# Side-chain recognition between a minibinder and a CBS domain-containing protein

The binder covers a largely helical surface of its target, a CBS domain-containing protein from Alphaproteobacteria. Nonpolar side chains run along the target's C-terminal helix and onto a neighbouring helix, bordered by charged residues. The 69-residue minibinder lays two helices on this surface, with loops and short strands between them. All structures and binding effects described here come from computation, and none has been measured in a laboratory.

Target sequence: MTIAAILQERDHEIVHCTPGTSVGDAARLLAERRIGALPVMAAPDGGTSGAVQGIFSERDLLYCLAHEGVAVLDRPVAEVMTSPVISVRRDTAVLDALALMTEQRVRHLPVLEGDGGDGVLVGFLSIGDLVKYRLEKMEREAEAMREYIRSA

Starting binder: LKEIIRNFLIVFPAFLFATDGVSDDDDLIDGNVHFTKKEREKKFNKMIEVFLLELKVYEIKEKKEKKHN

Here is the predicted structure of the unmutated complex.
Amino acid sequence: MTIAAILQERDHEIVHCTPGTSVGDAARLLAERRIGALPVMAAPDGGTSGAVQGIFSERDLLYCLAHEGVAVLDRPVAEVMTSPVISVRRDTAVLDALALMTEQRVRHLPVLEGDGGDGVLVGFLSIGDLVKYRLEKMEREAEAMREYIRSA
Amino acid sequence: LKEIIRNFLIVFPAFLFATDGVSDDDDLIDGNVHFTKKEREKKFNKMIEVFLLELKVYEIKEKKEKKHN
């Protein structure tokens, strides 16, 4: 079971920001869209093509507010975002992605398609998305297991 | 058996990491996915139930193999 299966079930816009977006504007965007993190994209036209330079999350926001106070809201996200980016591909196994997220303490994974470090962003998944998907699959399989046990 | 345990040891810590800081508010609990406190408990119980089912199926299959040897 791979990341590709999760992306097929999700056909959502990938909300993103640019390196020059202020922390305050990024925080507002996170709140308005009710999301926990933004991929920071070098594409100035707001598209999903171009390099993913980092991830700016609610946790990054909390961290920088705690250390720098409200003055940080005026700084560009490029200065406070999490980088370099840990990413996966469509053919990455879901269990491998979960292990990677836990081992590396990252809660979001960009999904890149293409060669090298200039891959196209085709998805942006949270650890919650992957856990939810895995648990739903396990529940669908549980009925077959209950039947096997009952007939034994 | 090793595969069942290995998979659980990947999923369970990921679930704990994903739901760290759960609140009663439906918004912004674990990044892009929101869990209520009640929903988190339900998903935890489901994960444990499935793990126990996998172990029971394994146990039944092991007993059947020993009977045929």

Each step alters the reference, the best design so far, which is initially the starting binder.

Step 1. The predicted outcome of M47I is a more stable complex. In the binder's second helix, methionine rests against target L135, while isoleucine reaches both L135 and M138. The branched, less flexible side chain probably fits this nonpolar patch better. Elsewhere, binder R6 gains a salt bridge to target D96. The variant becomes the reference.

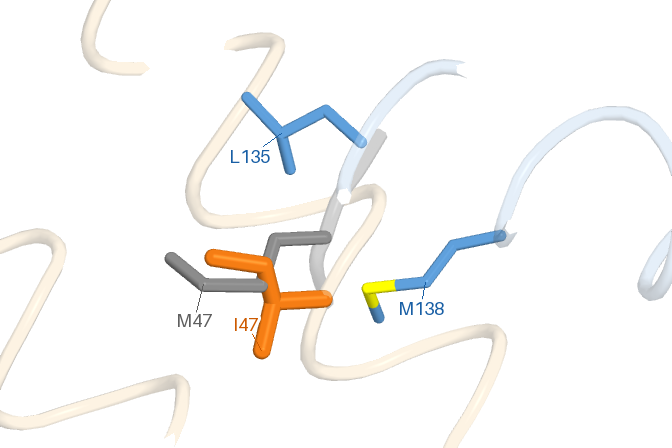
M47I beside target L135 and M138, with the old side chain in gray, the new one in orange and target residues in blue. These views use one predicted model apiece and draw its polar contacts as dashes; a bond that most other predictions lack is treated as absent in the text.

Step 2. Following L53V, the complex shows impaired predicted binding. Leucine, farther along the second helix, spans target A142, M145 and R146, but valine retains only M145. Binder V11, V33 and I47 also lose contacts. Valine appears too short to fill the site, and leucine stays.

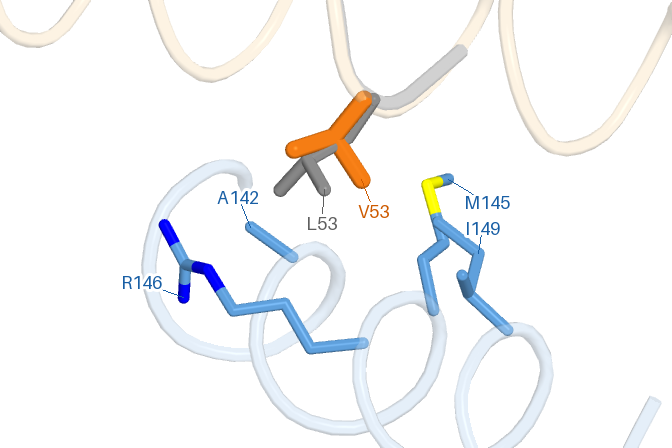
L53V with target A142, M145, R146 and I149.

Step 3. H34R is predicted to be neutral for binding relative to the reference. Neither histidine nor arginine engages the target persistently from this position in the second strand, which may explain why the added charge matters so little. The substitution is not kept.

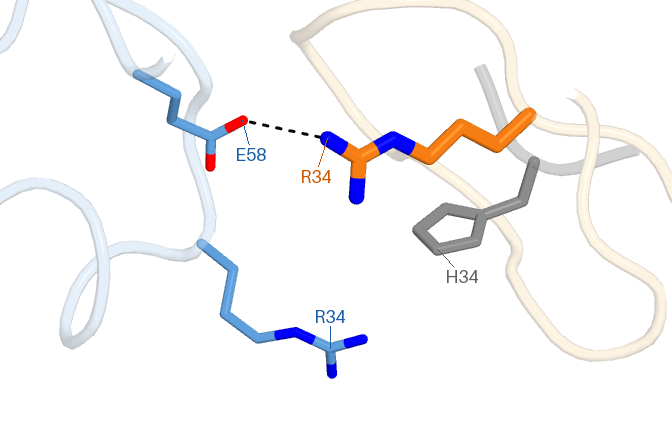
Binder substitution H34R with target R34 and E58.

Step 4. With I29P, the binder is expected to grip the target about as well as before. Isoleucine in the first strand only grazes target E58. Proline lies against target R34 and I35, and its backbone forms a hydrogen bond with that of G36. The added contacts bring no evident advantage, so the reference stands.

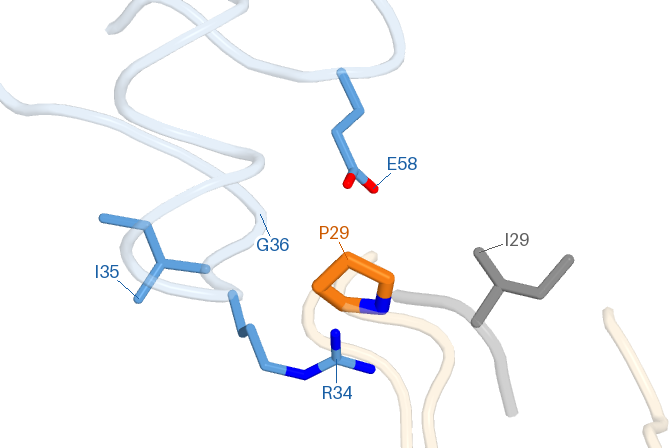
I29P with target R34, I35, G36 and E58, the old binder superimposed on the new pose.

Step 5. I29N leaves an equally good binder in the model. Asparagine keeps the glancing contact with target E58 and brushes G36, while binder A18 gains contact with target V131. Position 29 seems tolerant of quite different chemistries, and isoleucine is retained.

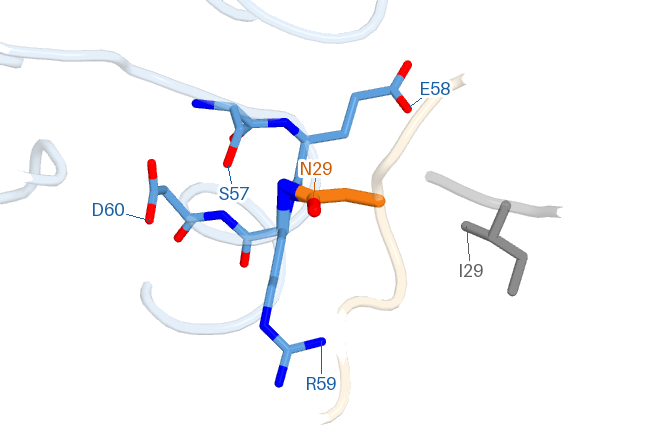
I29N with target S57, E58, R59 and D60, the old binder overlaid on the new pose.

Step 6. The computed outcome of K64R is a complex of essentially unchanged stability. Near the end of the second helix, lysine and arginine both just skim target Y148. The exchange preserves the charge and the marginal contact, and it is not adopted.

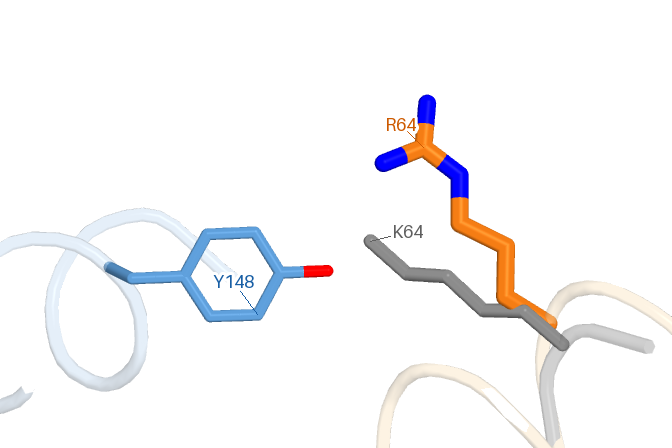
K64R beside target Y148.

Step 7. Following L53K, predicted binding is severely impaired. Lysine still meets target A142 and M145 but trades R146 for I149, and the salt bridge between binder K46 and target E139 disappears. A likely cause is the cost of placing a positive charge in a largely nonpolar site beside target R146. Together with valine, this suggests that position 53 needs both reach and hydrophobicity, so leucine remains.

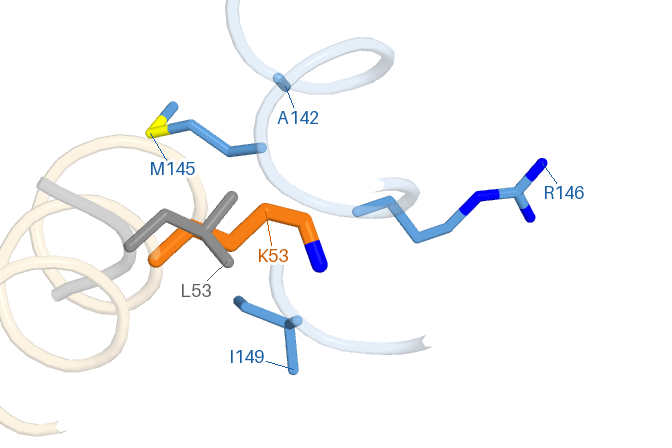
L53K with target A142, M145, R146 and I149.

Step 8. D30S is computed to be neutral for binding. Aspartate in the first strand forms salt bridges with target R59 and R107 but also sits near the negative E58, whereas serine makes no lasting contact. Lost attraction and relieved repulsion may roughly cancel. The reference keeps aspartate.

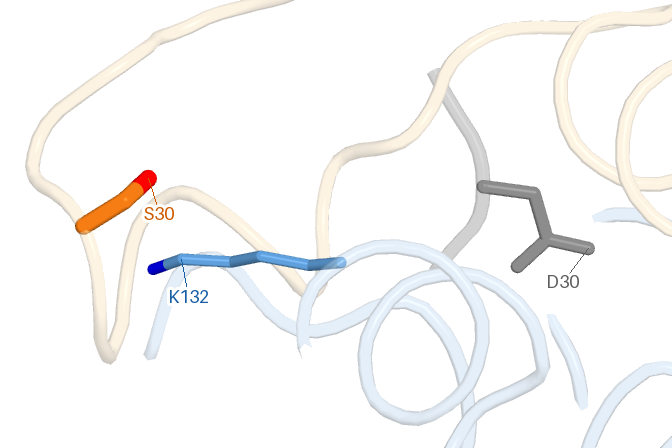
D30S with target K132, the old binder superimposed on the new pose.

Step 9. With D30Q + I60A, the binder is predicted to hold the target less well. Glutamine gives up the contacts of aspartate. In the second helix, isoleucine lies against target Y148, I149 and A152, while alanine scarcely reaches Y148 and A152. Binder V33 also loses target G128, although an unfavorable approach between binder E54 and target E141 is relieved. The tolerance of D30S points toward lost packing at position 60 as the cause, but neither substitution is tested alone. Both are dropped.

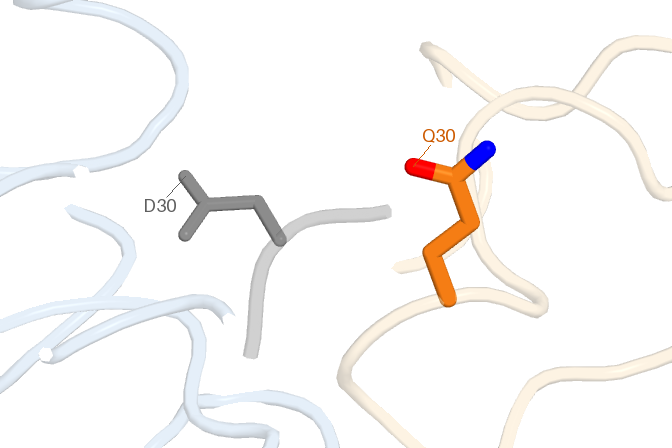
D30Q, with the old binder overlaid on the new pose and no target residue near enough to draw.

Step 10. A18L makes the design a stronger predicted binder. Alanine in the first helix contacts only target I127, while leucine extends across I127, G128 and V131. Binder D30 now forms hydrogen bonds with target S126 and the backbone of G128, and binder N32 gains a backbone hydrogen bond to target D129. Leucine plausibly fills spare nonpolar space and helps seat the strand region. This variant becomes the reference.

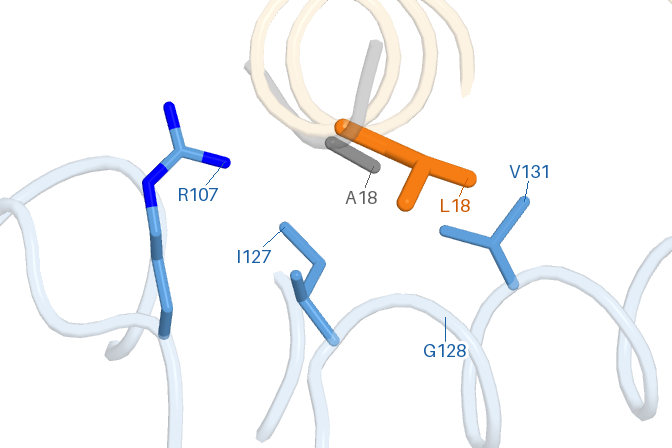
A18L with target R107, I127, G128 and V131.

Step 11. The modelled outcome of D20E + K46L is a more stable complex. In the loop after the first helix, aspartate hardly reaches target R105 and R107, but the longer glutamate forms salt bridges with both. In the second helix, lysine pairs with target E139 while lying near the positive R146. Leucine gives up both charge interactions and rests on L135, M138 and E139. Binder V11 shifts from target R134 to M138, and binder F35 gains target L135. Better charge pairing and wider nonpolar contact may both contribute, but their shares cannot be separated. Both substitutions enter the reference.

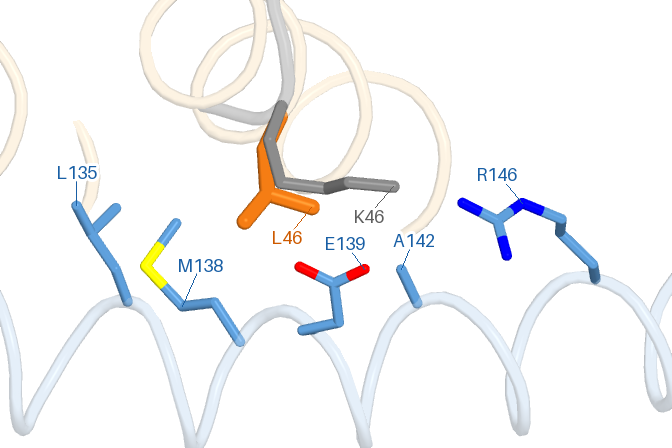
K46L with target L135, M138, E139, A142 and R146.

Step 12. Following L46Y, the complex shows weaker computed binding. Tyrosine keeps target E139 but loses L135 and M138. Binder V11 returns from target M138 to R134, and binder F35 and I47 lose target L135 and M138, respectively. The bulky ring seems to disturb the whole nonpolar cluster, and leucine is retained.

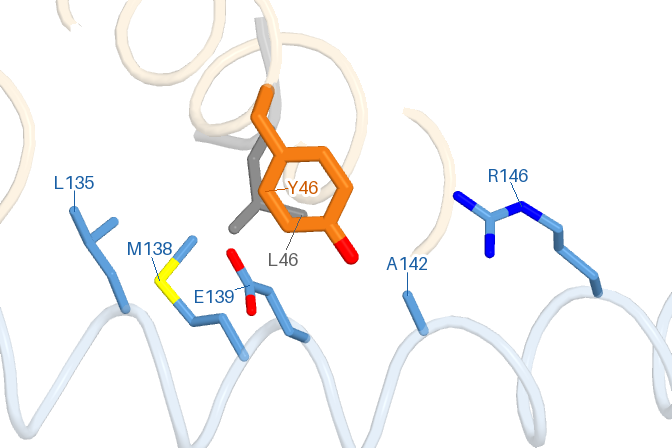
L46Y with target L135, M138, E139, A142 and R146.

Step 13. F17Y is expected to be neutral relative to the reference. Phenylalanine in the first helix nestles among target M101, T102, R105, V106, R107 and I127, with a backbone hydrogen bond to R107. Tyrosine keeps all of this except M101 and adds hydrogen bonds to the backbone of R105 and V106. These may only repay the cost of taking the hydroxyl out of water. Phenylalanine stays.

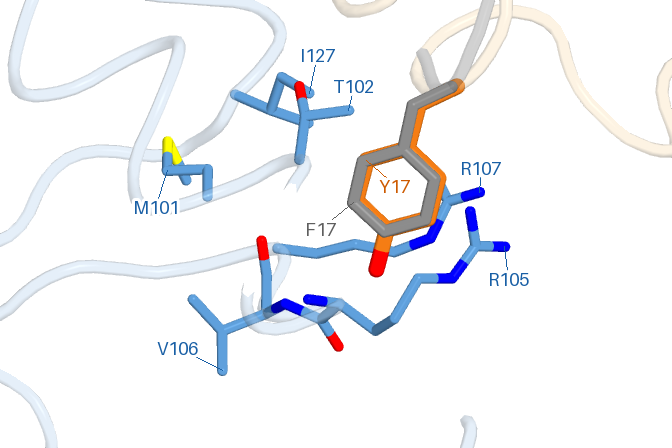
F17Y with target M101, T102, R105, V106, R107 and I127.

Step 14. With F17Y + D30L, the binder has a poorer predicted grip. Tyrosine behaves as it does alone. Leucine at position 30 only grazes target I127 and G128 and cannot reproduce the hydrogen bonds of aspartate to S126 and G128. Binder N32 also loses its backbone bond to target D129. Since F17Y alone is neutral, D30L is the probable cause, perhaps because it breaks the polar network that appears with A18L. Neither substitution is kept.

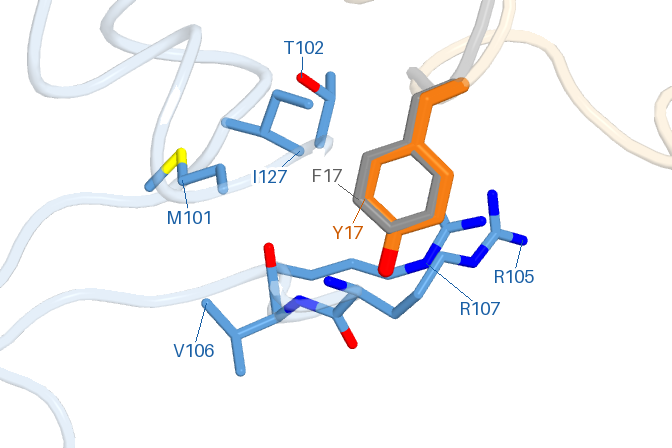
F17Y among target M101, T102, R105, V106, R107 and I127.

Step 15. F17Y + I60M leaves predicted binding about equal to that of the reference. Tyrosine again bonds to the target backbone, this time retaining M101. Methionine preserves the contacts of isoleucine with target Y148 and I149 but loses A152. A sizeable nonpolar side chain appears sufficient at position 60, and the reference is unchanged.

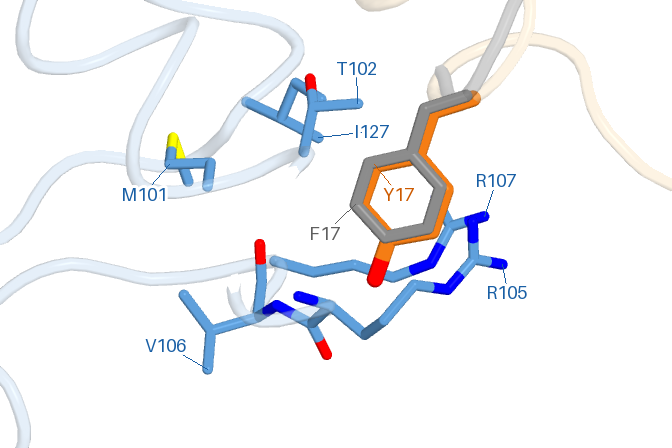
F17Y beside target M101, T102, R105, V106, R107 and I127.

Step 16. The predicted outcome of L18Y is a less stable complex. Tyrosine covers target I127, G128 and V131 as leucine does, and binder F15 and F35 gain target V131 and K132, respectively. However, the hydrogen bonds from binder D30 and N32 to target S126, G128 and D129 vanish. The ring may be too large to let the strand region settle in a site that alanine underfills. Leucine remains.

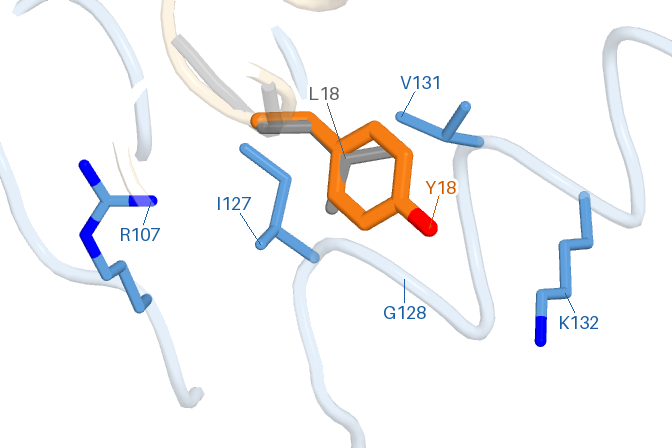
L18Y with target R107, I127, G128, V131 and K132.

Step 17. Following V33K, modelled binding is impaired. Valine in the second strand sits against target G128 and K132. Lysine loses this packing and brings its positive charge near K132, and the same hydrogen bonds of binder D30 and N32 are lost. Repulsion probably unsettles this part of the interface, and valine is kept.

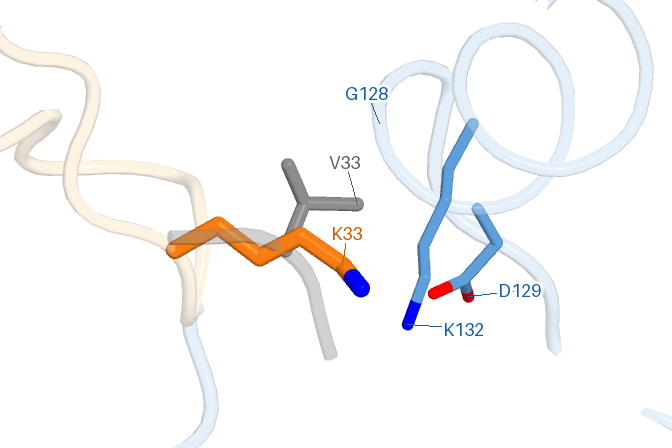
V33K with target G128, D129 and K132.

Step 18. F35W is predicted to be beneficial for binding. Phenylalanine in the second strand contacts target L135, whereas tryptophan lies against K132, and binder K43 loses a salt bridge to target E139. A broad indole ring can suit the long, positively charged side chain of lysine, though the contacts alone do not explain the gain. The substitution is carried forward.

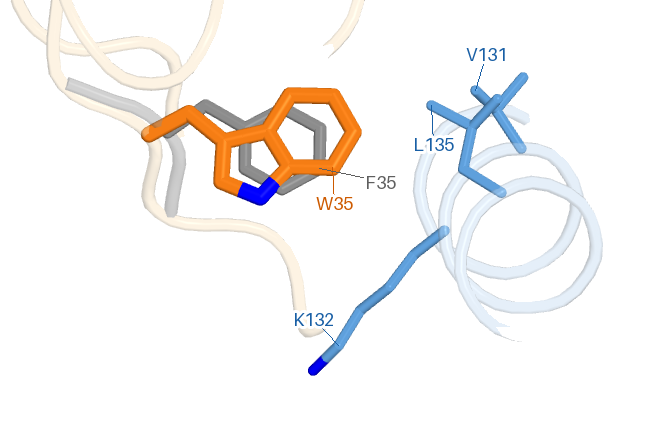
F35W with target V131, K132 and L135.

The best design overall carries A18L + D20E + F35W + K46L + M47I. It is predicted to bind far better than the starting binder, and its interface is modelled with confidence.

Final binder: LKEIIRNFLIVFPAFLFLTEGVSDDDDLIDGNVHWTKKEREKKFNLIIEVFLLELKVYEIKEKKEKKHN

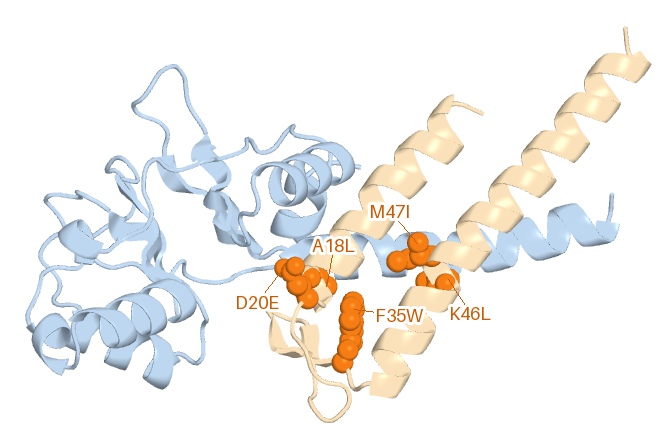
The whole final complex, with the target in pale blue, the binder in pale orange and side chains that differ from the start as orange spheres.

Against this target, the predictions favor nonpolar side chains of well-matched size along both binder helices. Leucine suits position 18, over target I127, G128 and V131, and position 53, over target A142, M145 and R146. Binder L46 and I47 cover the patch around target L135. Position 17 accepts phenylalanine or tyrosine, and position 60 appears to accept isoleucine or methionine against target Y148 and I149.

Between the helices, the predictions favor binder V33 and W35 against target K132, with the hydrogen bonds of binder D30 and N32 intact. Glutamate at position 20 complements target R105, although its benefit is seen only together with K46L. Binder positions 29, 34 and 64 are indifferent to the substitutions tried. The predictions argue against lysine at 33 and especially at 53, a shorter side chain at 53 and possibly at 60, tyrosine at 18 or 46, and a nonpolar replacement for the hydrogen-bonded D30.